Client: A phenylalanine sits beside a histidine in a short helix of this target, a KOW domain-containing protein from Ostreococcus mediterraneus. What does a nanobody need to bind around it?

The target is: MGLLRNRKKSATKNETSIKHTSHMVGTIMRTPSALNGCAKSKYEVLHVHDGMARVRPLGMDQELHISVDKLLTVVPAIGGRVRVLKGRCAGSIGKVVELDVRTQKLRVSLENGQDTQESEEKFTFHEVSKLFENSSTD

The starting nanobody is: EVKLVESGGGLVQPGGSLRLSCAASGSGSGFIDTGWYRQTPGKQRDLVADINYPGLIYYGDSVKGRFTISRDNTKNTVYLQMNSLKPEDTAVYYCYGEIYDDVDYWGQGTQVTVSS

Computed backbone of the complex, before any changes:
Amino acid sequence: MGLLRNRKKSATKNETSIKHTSHMVGTIMRTPSALNGCAKSKYEVLHVHDGMARVRPLGMDQELHISVDKLLTVVPAIGGRVRVLKGRCAGSIGKVVELDVRTQKLRVSLENGQDTQESEEKFTFHEVSKLFENSSTD
Amino acid sequence: EVKLVESGGGLVQPGGSLRLSCAASGSGSGFIDTGWYRQTPGKQRDLVADINYPGLIYYGDSVKGRFTISRDNTKNTVYLQMNSLKPEDTAVYYCYGEIYDDVDYWGQGTQVTVSS
């Protein structure tokens, strides 16, 4: 029964949460809707451990914990910076150059590993998230 | 400039149905998240239904099972099918859409009145 879903990388023992969730740190994530009636549902991800994210609501100092399963990625405007959260390009940073809501895909010009012609890659909305950028850090 | 154009409100008898539509005009971009809120006089807006990417749908408890939200991304339009309407569903219904992070729009609202 669980055979057909468990053949990938033996994930039954090795959870992939640490690798993918560590790329979430320093990004902005959100909940699908106002989870507790909060007017703001977007968060800076500060730390991830064992399927739980420690987050800070944007514009607030208070921290809270949210299950990673309840977080959605945030897609910035064209020109905004994102980090790739999973897949071959995981960890890479780039700028959004095109959005297609109909297919839920975006095209990202990757900033790292600058090579000549293959700097643009396509991702689905759930594979990238907006970088948190603190303009006041000393 | 993006504007949300709402339609489909009106007067209906208890047990009846209405279908609300909200179309975006002036922008080629679609909404990443979109939905409906309602407001009765003297109260704050309550979330009725919401579609987030990648297709996650939320309904308020009082409408779950009676209302259905859907979207047509090719037309940048969101719909709210309201069945089995009750007098307590009487409200102004507002369409909402988020195009990108920090860029969201609201319709002007459409009145739904459920009465005999």

Consultant: The site mixes hydrophobic patches with lysines and arginines. All structures and binding outcomes here are computer predictions, not measurements. Numbering runs sequentially along each chain, with no antibody scheme.

Client: Binder G30 grazes target V101, and binder N52 rests against target P32 and L72. What do G30W and N52I do together?

Consultant: The calculation disfavors them, and finds no reliable bound arrangement. Neither edit can be blamed individually.

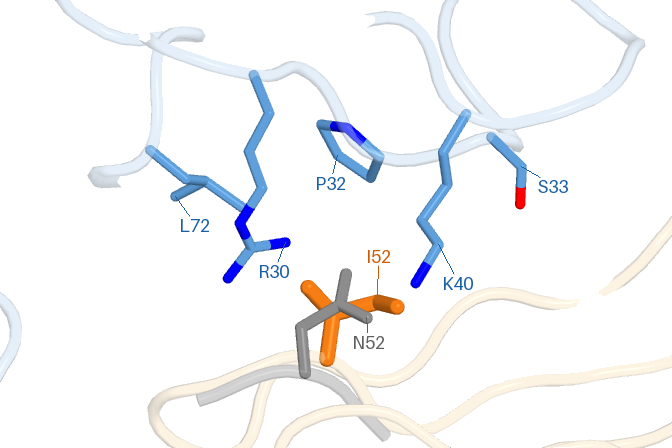
N52I is shown near target P32 and L72, with the old side chain gray, the new one orange and target residues blue. Only one of the repeated predictions is pictured each time, with dashes for its possible hydrogen bonds; only those that persist from model to model count as bonds in the text.

Client: What about D50I, where the binder's CDR2 aspartate brushes target S33?

Consultant: It is predicted to bind worse. The nanobody cannot be placed with confidence, which so faint an original contact does not explain.

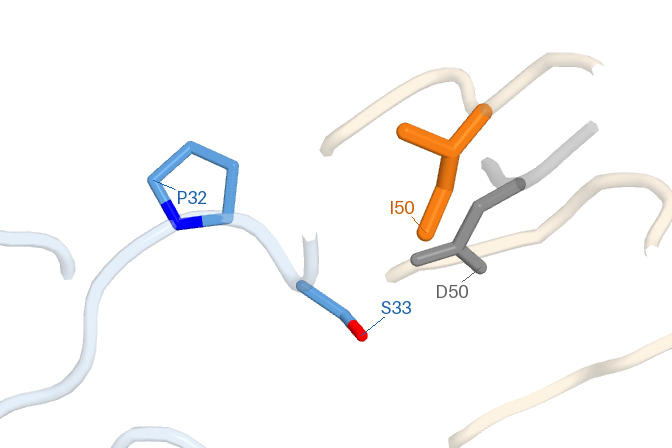
D50I is shown with target P32 and S33.

Client: In CDR1, binder D33 forms a salt bridge with target R30. How does D33Y fare?

Consultant: It is predicted to be tolerated, without gain, so it is not kept. The tyrosine lies against target K40, while target R30 loses binder Y53 and pairs with binder E98. That replacement bridge may offset the losses.

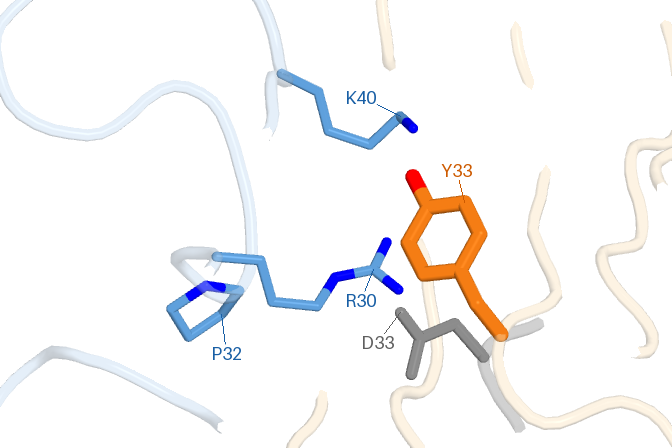
D33Y is shown with target R30, P32 and K40.

Client: Binder P54, in CDR2, only skims target L72 and Q104. What happens with P54D?

Consultant: In this background it is predicted to be damaging. No convincing complex emerges to show why, and the starting sequence remains the best design so far.

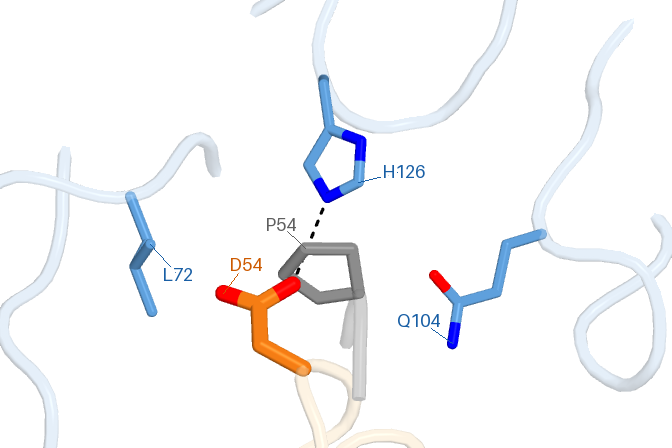
P54D is shown with target L72, Q104 and H126.

Client: Take D33W with Y100A. The aspartate pairs with target R30, and the CDR3 tyrosine covers target P76, A77 and L99.

Consultant: This variant is predicted to bind better and becomes the best design so far. The tryptophan spans target R30, P32 and L72, while the alanine keeps only A77. Binder S29 gains a backbone hydrogen bond with target R102, binder Y58 meets target P32, and binder E98 pairs with target R30, although binder N52 and Y53 lose some contacts. The broad indole plausibly suits the proline, leucine and arginine stem, but the edits' contributions cannot be separated here.

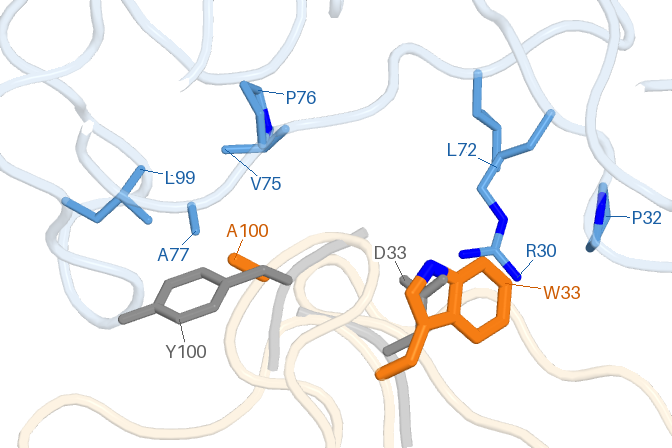
D33W and Y100A are shown with target R30, P32, L72, P76, A77 and L99.

Client: In that design, binder D102 in CDR3 forms salt bridges with target K42 and K130. What does D102S do?

Consultant: It is disfavored by the calculation. Serine makes only glancing contact with K42, suggesting that the lysines prefer a negatively charged partner.

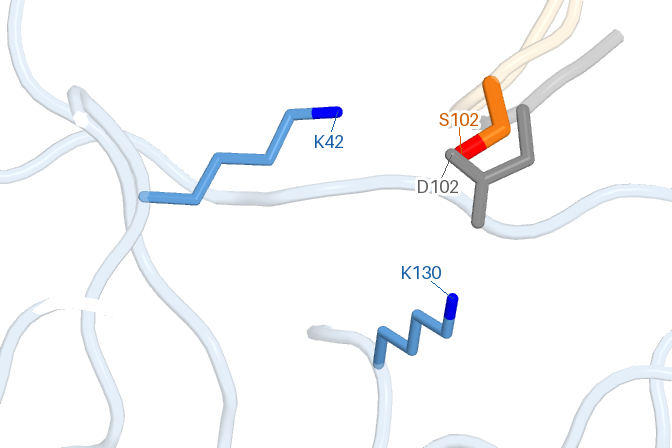
D102S is shown with target K42 and K130.

Client: And P54D on the design carrying W33 and A100, where the proline just grazes target Q104?

Consultant: Here it is predicted to be advantageous, and it carries forward. The aspartate hydrogen-bonds to target H126, the backbone of binder G28 bonds to target R102, and binder L56 settles against target L72. The same edit is disfavored in the starting design, so the intervening edits may have changed how this loop sits.

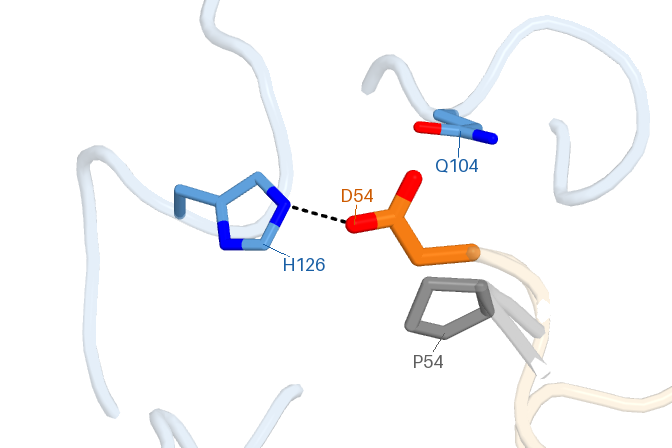
P54D is shown with target Q104 and H126.

Client: Consider G30W with D101W. Binder G30 lightly touches target V101 and R102. Binder D101 contacts target V74, forms salt bridges with K42 and K130, and shares a backbone hydrogen bond with V75.

Consultant: The pair is predicted to bind far worse. Binder W30 lies against target V101 and R102, and binder W101 reaches target I28 and L58 while keeping the V75 bond. But both D101 salt bridges vanish, as do binder D102's bridge to target K42 and the bonds from binder G28 and S29 to target R102. Added bulk seems a poor trade for these polar contacts, though either edit could be responsible.

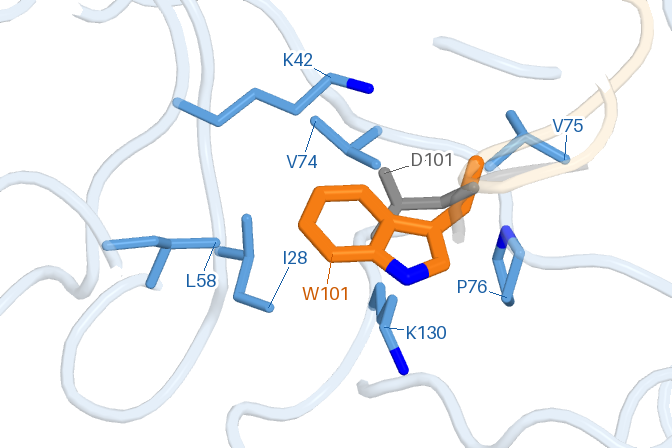
D101W is shown with target I28, K42, L58, V74, V75 and K130.

Client: Binder D54 hydrogen-bonds to target H126. How does D54A compare?

Consultant: Predicted binding is about unchanged, and D54 stays. Alanine only brushes target Q104, while binder G28 loses its bond to target R102 and binder Y53 its packing against target H126. The aspartate's bond thus looks dispensable, and the earlier gain may owe more to removing proline in this background.

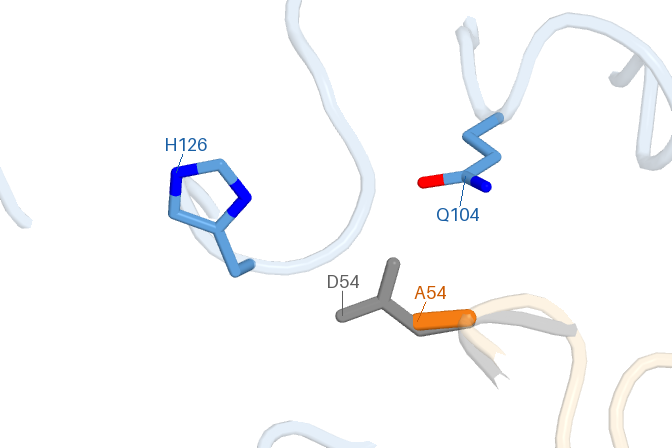
D54A is shown with target Q104 and H126.

Client: What of S29N? This CDR1 serine shares a backbone hydrogen bond with target R102.

Consultant: The calculation is essentially indifferent, so serine remains. Asparagine loses that bond and sits loosely along target L99 through R102, which suggests the bond is not essential.

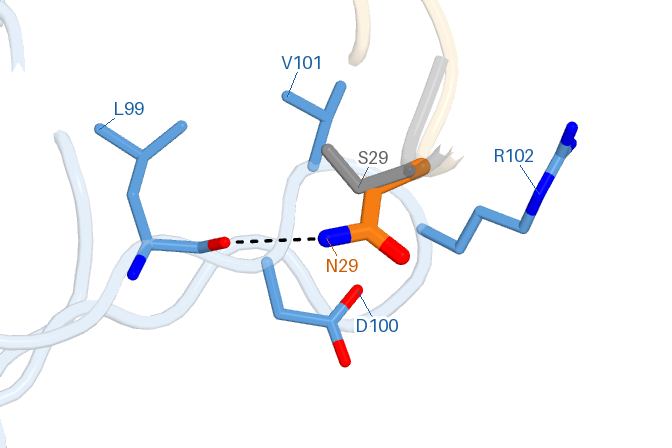
S29N is shown with target L99, D100, V101 and R102.

Client: Binder Y53, in CDR2, nestles against target Q104, F125 and H126, hydrogen-bonding to H126 and, through its backbone, to Q104. What follows from Y53Q?

Consultant: It is predicted to be severely damaging, with no dependable binding geometry. Glutamine can still form hydrogen bonds, so the likelier loss is the aromatic ring against the helix's phenylalanine and histidine.

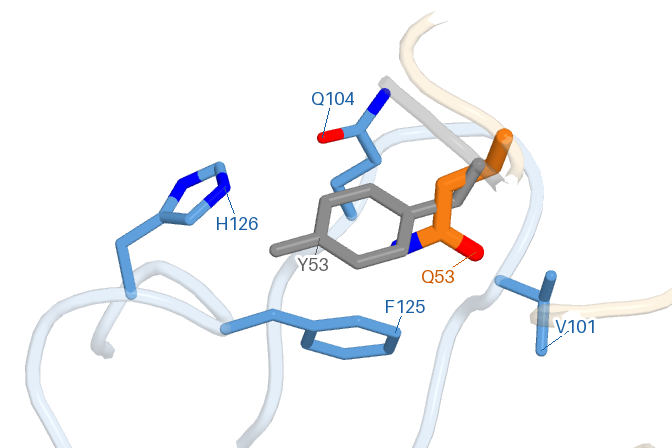
Y53Q is shown with target V101, Q104, F125 and H126.

Client: Binder I32, in CDR1, rests on target V75 and F125. How about I32L?

Consultant: The calculation favors it, making this the best design so far. Leucine keeps both partners, while binder S29 trades its bond with target R102 for packing against target V101 and a hydrogen bond to that residue's backbone. Moving the side chain's branch point may let the loop settle more comfortably.

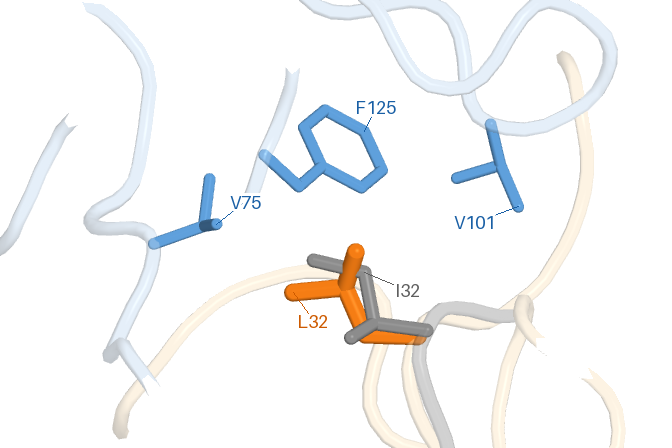
I32L is shown with target V75, V101 and F125.

Client: What does D101N do? The binder's aspartate still bridges target K42 and K130, touches V74 and bonds to the V75 backbone.

Consultant: This variant is strongly disfavored by the calculation, and its placement on the target becomes uncertain. Asparagine has nearly the same shape, so losing the charge is the likely cause.

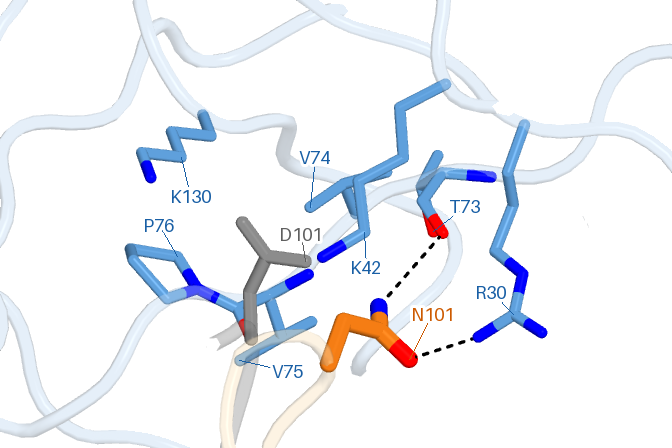
D101N is shown with target K42, V74, V75 and K130.

Client: Binder W33 now lies across target R30, K40 and L72. What about W33E?

Consultant: Binding is predicted to be worse. Glutamate forms a salt bridge with K40 but gives up R30 and L72. Elsewhere, binder D101 gains packing against target K42, and binder S29 loses it against target V101. Broad coverage appears more useful here than one charge pair.

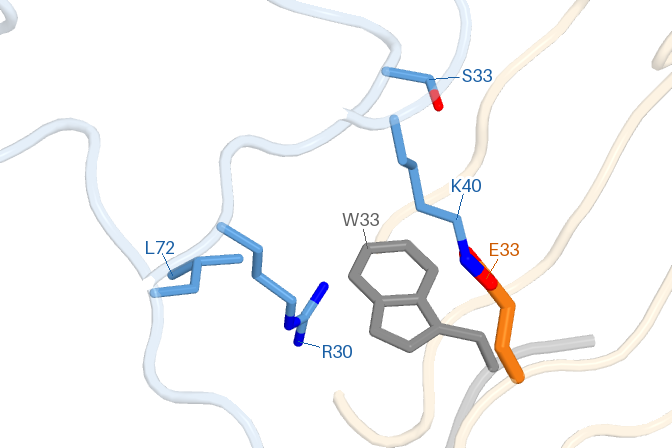
W33E is shown with target R30, S33, K40 and L72.

Client: And D102N, at the binder's other aspartate pairing with target K42 and K130?

Consultant: It is predicted to be damaging. Asparagine hydrogen-bonds to K42 but loses both salt bridges, and a new contact between binder L32 and target V101 does not compensate. As with serine, the missing charge probably matters.

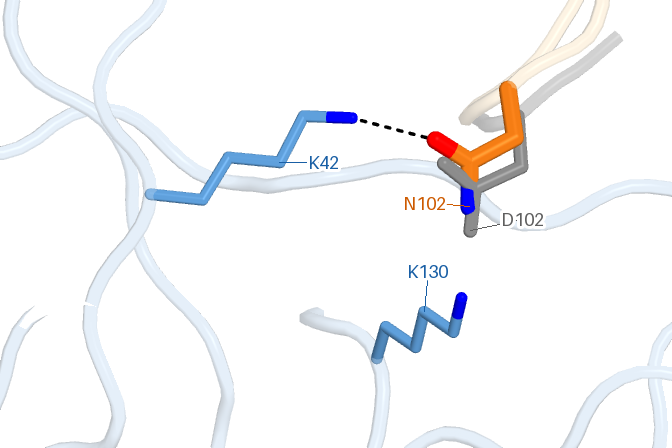
D102N is shown with target K42 and K130.

Client: Which design comes out best overall?

Consultant: The one carrying I32L, D33W, P54D and Y100A. It is predicted to bind far better than the start, with moderate confidence in the modelled interface.

Its sequence is: EVKLVESGGGLVQPGGSLRLSCAASGSGSGFLWTGWYRQTPGKQRDLVADINYDGLIYYGDSVKGRFTISRDNTKNTVYLQMNSLKPEDTAVYYCYGEIADDVDYWGQGTQVTVSS

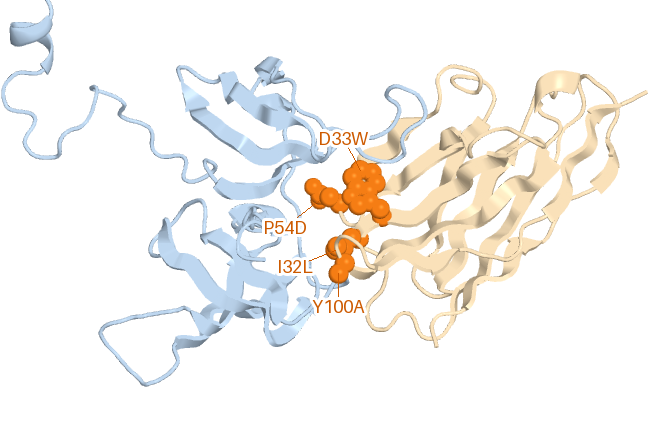
The final complex is shown with the target pale blue, the binder pale orange and side chains that differ from the start as orange spheres.

Client: So what does this target want from a binder?

Consultant: The predictions favor aspartates at binder positions 101 and 102, facing target K42 and K130, and an aromatic tyrosine at 53 against target F125 and H126. They prefer leucine at binder position 32 over target V75 and F125, and a broad tryptophan at 33 across target R30, K40 and L72. Alongside that tryptophan, alanine suffices at binder position 100, and with both in place, aspartate and alanine serve about equally at 54.

They argue against neutralizing either of those CDR3 aspartates, especially D101, or exchanging the rings at 53 and 33 for glutamine and glutamate. D50I is also disfavored, as are both variants containing G30W, although that edit is never assessed alone.